A nanobody against the DUF465 domain-containing protein from Polyangiaceae

Target, the DUF465 domain-containing protein (possibly one domain of a longer chain): MTKQVQLSQGAESGADRLSEVEALHRSLDARIQELARRVYLTPAEQIEVADLKKQKLKLKDEIHALRMGSS
Starting binder, a nanobody numbered sequentially along the chain as shown: EVQLVESGGGLVQTGDSLRLSCAASGSSSTLLALAWFRQAPGKQRELVARVFIPPQTEYADFAKVRFTISRDTAKQTVYLQMSSLRPEDTAVYYCAVAVNLQRYWGQGTQVTVSS

The structures and the binding outcomes here are all computed, not measured, so experiments might show something different.

Q: True or false: the Leu32→His + Ala98→Val + Gln102→Asn variant is predicted to outperform the starting binder, which serves as the first template.

A: False, it is predicted to underperform by a wide margin. In the template, Leu32 in CDR1 packs against the target's Leu28 and Gln55. In CDR3, Ala98 rests on the target's Leu24, and Gln102 hydrogen-bonds to Gln4. The variant has no reliable predicted pose, so its new contacts cannot be read. One likely factor is that histidine is more polar than leucine and suits the target's Leu28 less. The template stays as it was.

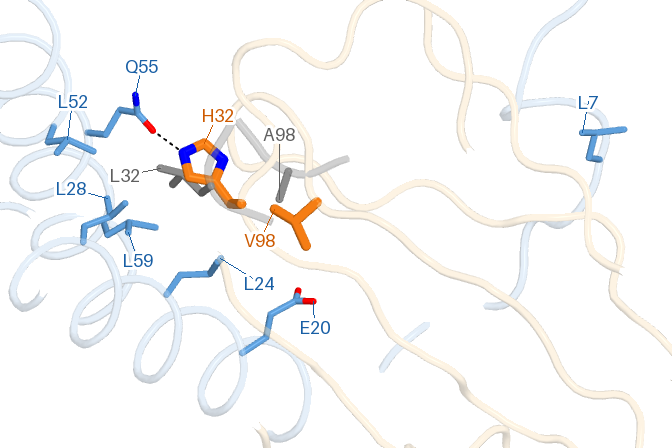
Close-up of Leu32→His and Ala98→Val near the target's Leu24, Leu28 and Gln55, with the old side chains gray, the new ones orange and the target's residues blue. Only one of the repeated predictions is pictured each time, with dashes for its possible hydrogen bonds; only those that persist from model to model count as bonds in the text.

Q: Had Val99→Ile + Gln102→Asn + Tyr104→Ser been chosen, would the binder be expected to hold the target more firmly?

A: No, less firmly, by prediction. All three positions are in CDR3. Residue 99 only grazes the target's Gln55, before and after. Asn102 loses the hold that Gln102 had on Gln4, and Ser104 gives up Tyr104's packing on Thr2, keeping just a light touch on Gln4. Elsewhere, the binder's Asn100 gains packing on Lys58, while its Arg50 loses a salt bridge with Glu20. Serine has no aromatic ring and covers less surface, which may contribute. The template is unchanged.

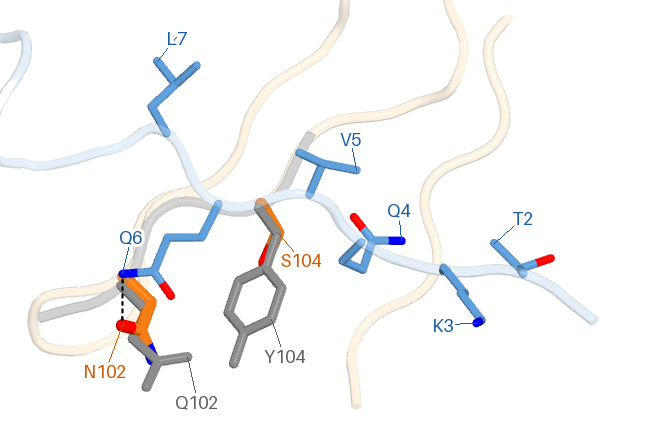
Close-up of Tyr104→Ser and Gln102→Asn beside the target's Thr2 and Gln4.

Q: For the Asn100→Pro + Leu101→Asn + Tyr104→Asn variant, in which direction is binding predicted to change?

A: Downward: binding is predicted to deteriorate. These CDR3 residues do a good deal in the template. Asn100 bonds to the target's Gln55 through its backbone and to Lys58 through its side chain. Leu101 packs on Lys58, Leu59 and Glu62, and Tyr104 covers Thr2 and Gln4. No trustworthy pose emerges for the variant, so the loss cannot be traced contact by contact. Asparagine is smaller and more polar than leucine, probably a poorer partner for Leu59. The template stands.

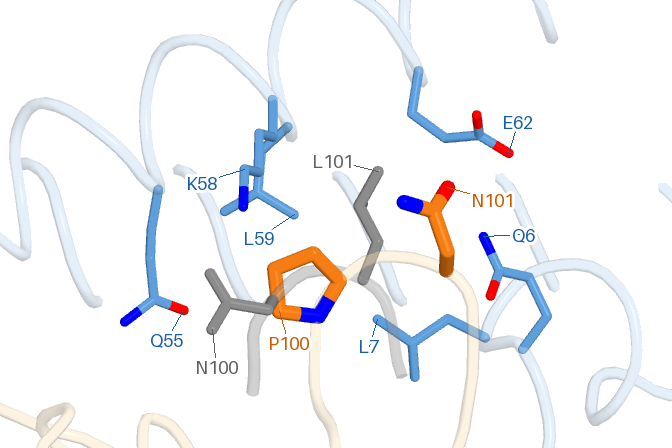
Close-up of Asn100→Pro and Leu101→Asn, with the variant laid onto the earlier design's pose, near the target's Gln55, Lys58 and Leu59.

Q: Does Thr30→Ser + Phe52→Leu + Arg103→Asn compromise predicted binding relative to the template?

A: Yes, it is predicted to compromise it. The binder settles in a different pose. CDR1's Thr30 had bonded to the target's Asp51 and Gln55, but Ser30 finds no lasting partner. CDR2's Phe52 had packed on Ala23, Leu24 and Ser27, whereas Leu52 lies on Gln46. CDR3's Arg103 had paired with Glu20, and Asn103 now sits against Val39. Asparagine carries no charge to offer Glu20, which may help explain the move. None of these replacements is kept.

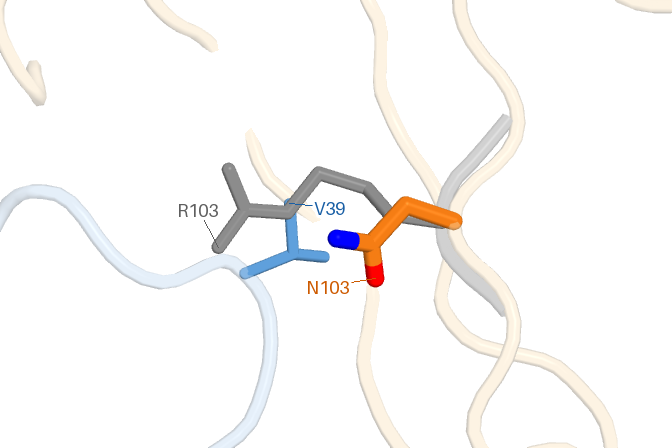
Close-up of Arg103→Asn beside the target's Val39, with the old binder laid onto the new pose.

Q: What is predicted to happen to binding in the Ser29→Arg + Thr30→Asp + Tyr104→Gln variant?

A: It likely goes down, and far down. Ser29 and Thr30, neighbors in CDR1, both hydrogen-bond to the target's Asp51 in the template, and Tyr104 in CDR3 packs on Thr2 and Gln4. The variant's pose is too uncertain to show what replaces these contacts. Asp30 would bring a negative charge toward the negatively charged Asp51, a plausible source of repulsion. The template carries on unaltered.

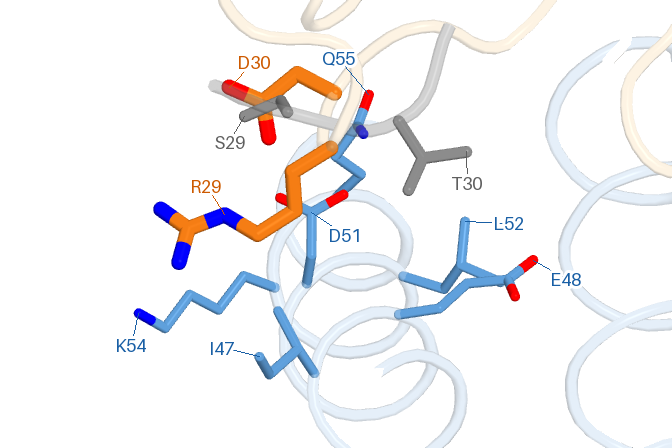
Close-up of Thr30→Asp and Ser29→Arg, with the variant laid onto the earlier design's pose, near the target's Asp51, Leu52 and Gln55.

Q: Would the Ala33→Phe + Phe52→Trp + Ile53→Thr variant be expected to bind the target less well than the template?

A: Yes, far less well, by prediction. Ala33 in CDR1 only brushes the target's Leu24. In CDR2, Phe52 packs on Ala23, Leu24 and Ser27, while Ile53 lies on Arg31 and bonds to Ser27 through its backbone. The model offers no dependable pose for the variant. Phenylalanine is much larger than alanine, so crowding at position 33 is one possible cause, though the round cannot isolate it. The template remains.

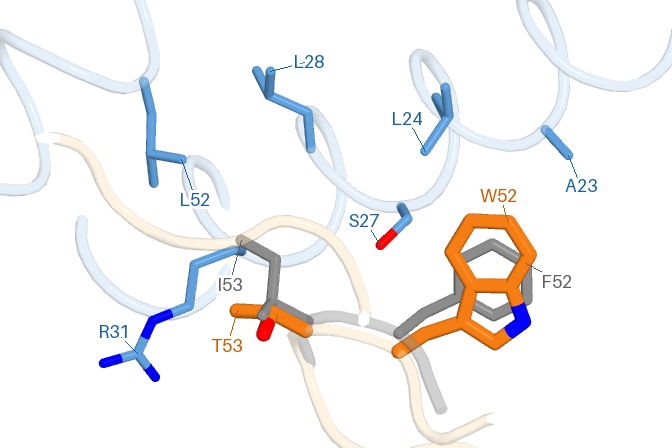
Close-up of Phe52→Trp and Ile53→Thr near the target's Ala23, Leu24, Ser27 and Arg31.

Q: True or false: the Ser29→Asp + Thr30→Ser + Leu32→Ala variant is predicted to outperform the template.

A: False, it is predicted to fall far short. All three replacements are in CDR1, where Ser29 and Thr30 bond to the target's Asp51 and Leu32 packs on Leu28 and Gln55. Again the predicted pose is too unsure to give new contacts. Asp29 would put a negative charge near Asp51, which probably does not help. The template is still the starting binder.

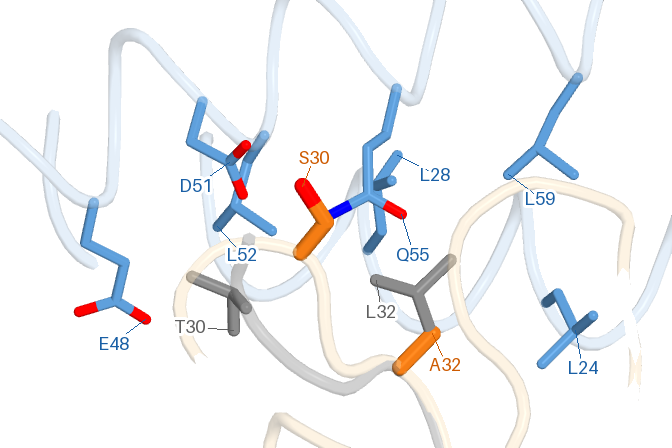
Close-up of Leu32→Ala and Thr30→Ser, with the variant laid onto the earlier design's pose, near the target's Leu28, Asp51 and Gln55.

Q: Had Ile53→Val + Ala98→Asn + Leu101→Val been chosen, would the binder be expected to hold the target more firmly?

A: Yes, more firmly, by prediction. In CDR2, Val53 still packs on the target's Arg31 but loses the backbone bond to Ser27. In CDR3, Asn98 keeps Ala98's packing on Leu24 and adds a hydrogen bond to Glu20. Val101 still covers Lys58, Leu59 and Glu62, while its backbone now bonds to Arg17 rather than Leu7. The binder's Asn100 also packs on Lys58. Asparagine's polar side chain suits Glu20 in a way alanine's cannot, a likely part of the gain. All three replacements are carried forward in a new template.

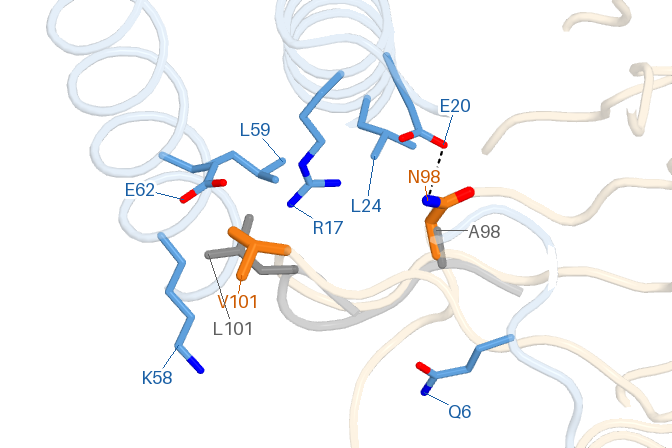
Close-up of Leu101→Val and Ala98→Asn near the target's Glu20, Leu24, Lys58 and Glu62.

Q: For the Thr30→Val + Phe52→Tyr + Gln102→Leu variant, in which direction is binding predicted to change?

A: No directional change is predicted. CDR1's Val30 loses Thr30's side-chain bond to the target's Asp51, but keeps the backbone bonds to Asp51 and Gln55 and packs on Asp51 and Leu52. CDR2's Tyr52 covers Ala23, Leu24 and Ser27 just as Phe52 did, perhaps because both are aromatic. CDR3's residue 102 has no lasting contact in the new template or in the variant. With no predicted gain, these replacements are not carried forward.

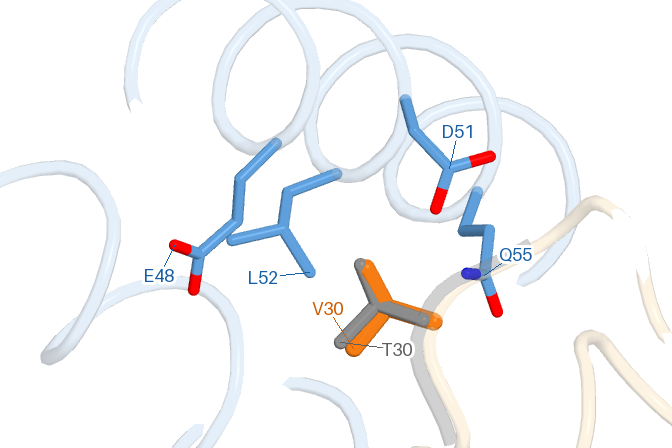
Close-up of Thr30→Val near the target's Glu48, Asp51, Leu52 and Gln55.

Q: Does Ser29→Tyr + Val53→Ile + Arg103→Asn compromise predicted binding relative to the template?

A: Yes, it is predicted to compromise it, and the pose changes. CDR1's Tyr29 loses Ser29's bond to the target's Asp51, and CDR2's Ile53 loses Val53's packing on Arg31. In CDR3, Arg103 had formed salt bridges with Glu12 and Glu20, while Asn103 ends up against Val39, as it did in the earlier round that included it. Losing the positive charge that faces two glutamates is a reasonable suspect. The template holds its place.

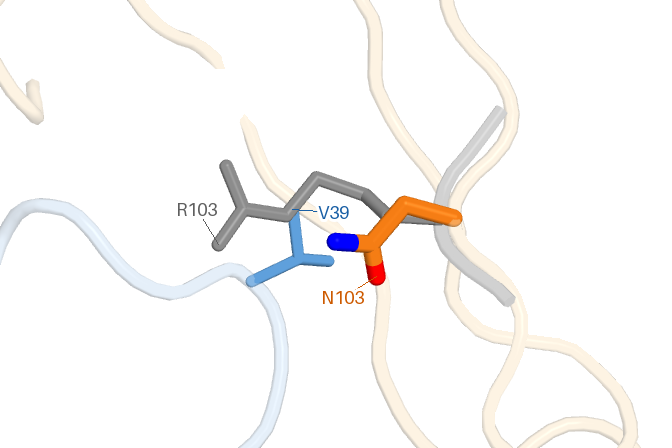
Close-up of Arg103→Asn beside the target's Val39, with the old binder laid onto the new pose.

Q: What is predicted to happen to binding in the Ser29→Gly + Pro54→Asn + Asn100→Gly variant?

A: It likely goes up, and by a large step. CDR1's Gly29 gives up the bond to the target's Asp51 and merely skims Asp51 and Gln55. CDR2's Asn54 packs on Ser27, Ala30 and Arg31 as Pro54 did. CDR3's Gly100 keeps the backbone bond to Gln55 but drops its contacts with Lys58. The binder's Leu32 gains packing on Leu59. On balance, contacts are lost, so they do not explain the size of the predicted gain. All three replacements join the template.

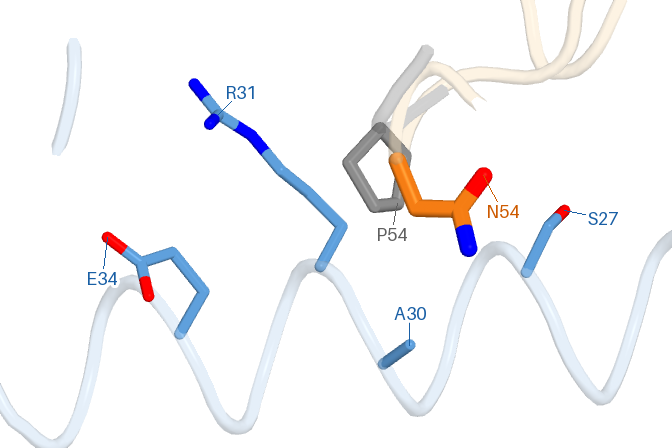
Close-up of Pro54→Asn near the target's Ser27, Ala30 and Arg31.

Q: Would the Leu32→Tyr + Phe52→Leu + Val53→Ile variant be expected to bind the target less well than the template?

A: Yes, far less well, by prediction. The pose shifts. CDR1's Tyr32 gains a hydrogen bond to the target's Asp51 but loses Leu59. In CDR2, Leu52 no longer reaches Leu24, and Ile53 trades Arg31 for Leu28 and a backbone bond to Ser27. The binder's Thr30 also loses its bonds to Asp51 and its packing on Leu52. Leucine lacks the aromatic ring of Phe52, which may weaken that patch. The template is retained.

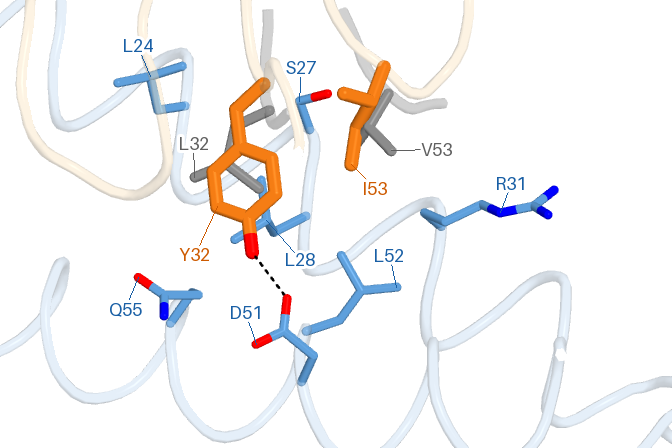
Close-up of Leu32→Tyr and Val53→Ile near the target's Leu28, Arg31, Asp51 and Gln55.

Q: True or false: the Gly29→Arg + Leu32→Arg + Gly100→Asp variant is predicted to outperform the template.

A: False, it is predicted to underperform badly. In the template, CDR1's Gly29 barely meets the target, Leu32 packs on the target's Leu28, Gln55 and Leu59, and CDR3's Gly100 bonds to Gln55 through its backbone. The variant yields no pose worth reading. A charged arginine in place of Leu32 is probably a poor match for Leu28 and Leu59. The template does not change.

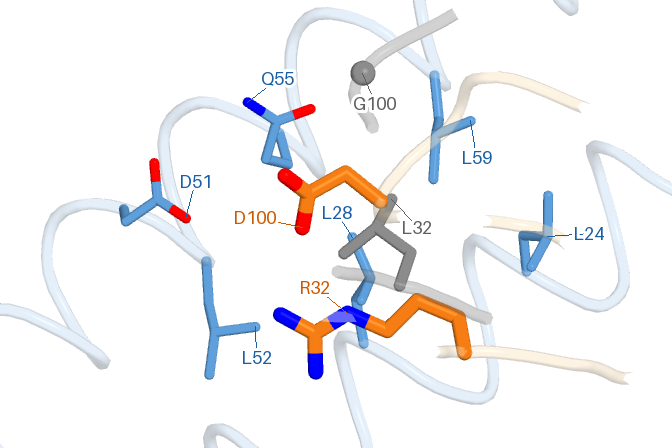
Close-up of Leu32→Arg and Gly100→Asp near the target's Leu28, Gln55 and Leu59.

Q: Had Phe52→Tyr + Asn98→Ile + Arg103→Ile been chosen, would the binder be expected to hold the target more firmly?

A: No, far less firmly, by prediction. CDR2's Phe52 packs on the target's Ala23, Leu24 and Ser27. In CDR3, Asn98 bonds to Glu20, and Arg103 forms salt bridges with Glu12 and Glu20. The variant's pose is unreliable, but isoleucine has neither the charge nor the polarity to replace those links to the glutamates, a likely handicap. The template persists.

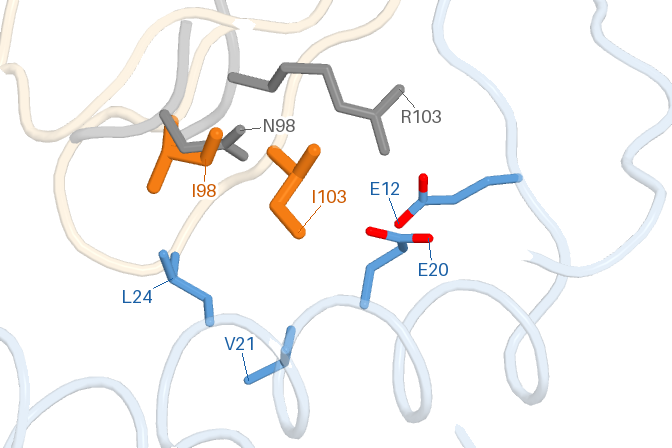
Close-up of Arg103→Ile and Asn98→Ile near the target's Glu12, Glu20 and Leu24.

Q: With Thr30→Val + Phe52→Tyr + Gln102→Leu made on the current template, in which direction is binding predicted to change?

A: No directional change is predicted, matching the same trio's result on the earlier template. CDR1's Val30 keeps its backbone bonds to the target's Asp51 and Gln55 and packs on Glu48, Asp51 and Leu52, which may offset the lost side-chain bond. CDR2's Tyr52 repeats Phe52's packing, and CDR3's Leu102 scarcely meets Ser8. The binder's Arg50 loses its salt bridge with Glu20, with no predicted net cost. The template is kept.

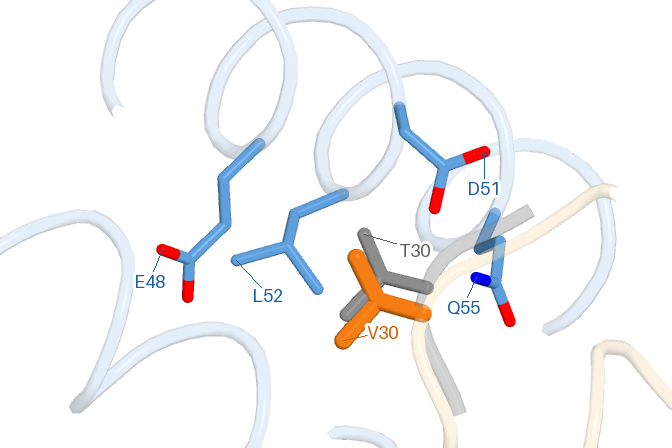
Close-up of Thr30→Val on the current template, near the target's Glu48, Asp51, Leu52 and Gln55.

Q: Does Gly29→Asp + Leu32→Ile + Val99→Thr compromise predicted binding relative to the template?

A: Yes, it is predicted to compromise it. In CDR1, Asp29 places a negative charge close to the target's Asp51, a probable source of repulsion. Ile32 packs on Leu24 and Leu28 but loses Gln55 and Leu59. CDR3's Thr99 grazes Gln55 much as Val99 did, and the binder's Asn98 loses its bond to Glu20. The template stays in place.

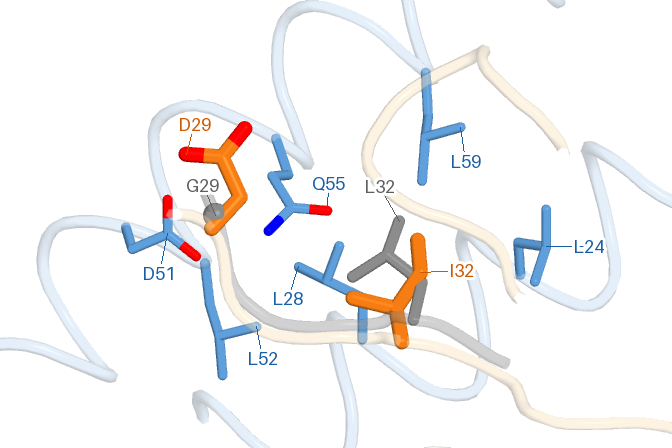
Close-up of Leu32→Ile and Gly29→Asp near the target's Leu28, Asp51, Gln55 and Leu59.

Q: What is predicted to happen to binding in the Thr30→Val + Phe52→Tyr + Thr57→Ile variant?

A: It likely stays put. Val30 and Tyr52 make the same contacts as in the previous round that paired them, and Arg50's salt bridge with the target's Glu20 is lost again. CDR2's residue 57 has no lasting contact before or after, which fits its apparent lack of effect. The template is not replaced.

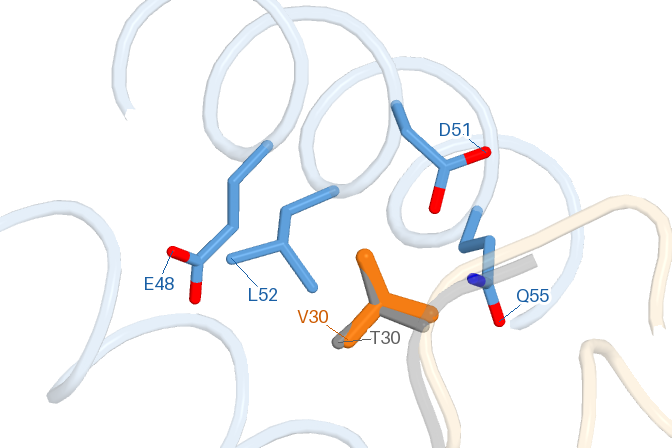
Close-up of Thr30→Val in the variant with Thr57→Ile, near the target's Glu48, Asp51, Leu52 and Gln55.

The overall best is therefore the template carrying Ser29→Gly, Ile53→Val, Pro54→Asn, Ala98→Asn, Asn100→Gly and Leu101→Val, predicted to bind far better than the starting binder.

Final binder: EVQLVESGGGLVQTGDSLRLSCAASGSSGTLLALAWFRQAPGKQRELVARVFVNPQTEYADFAKVRFTISRDTAKQTVYLQMSSLRPEDTAVYYCAVNVGVQRYWGQGTQVTVSS

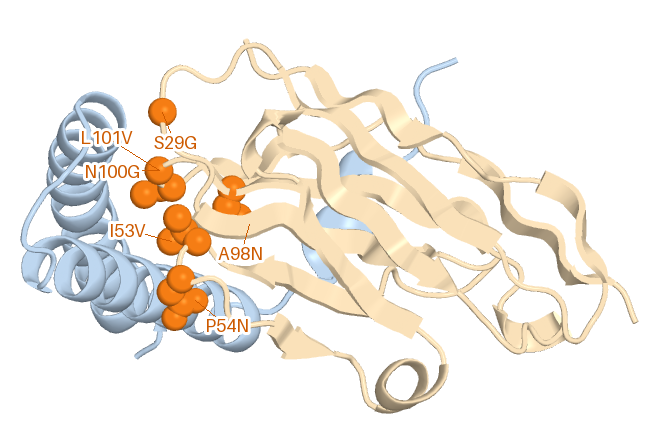
The whole final complex, with the target pale blue, the binder pale orange and the side chains that differ from the start shown as orange spheres.

Q: What does this target want from a binder?

A: The predictions favor leucine at position 32, against the target's Leu28, Gln55 and Leu59; histidine, alanine, tyrosine, arginine and isoleucine all appear only in losing rounds. Position 52 favors an aromatic side chain over Ala23, Leu24 and Ser27. Phenylalanine and tyrosine look interchangeable there, while leucine and tryptophan appear only in losses. Position 103 favors arginine, facing Glu12 and Glu20, and position 98 favors asparagine, which reaches Glu20 while resting on Leu24.

Position 30 accepts threonine or valine, provided the backbone bonds to Asp51 and Gln55 survive. Position 29 does best as glycine, and a negative charge near Asp51 is best avoided at both 29 and 30. Valine at 53 and 101, asparagine at 54 and glycine at 100 belong to the best design, but each arrived in a group, so its own share is unknown. The same caution applies to the losses: every round combined three replacements, so these are leanings, not proofs.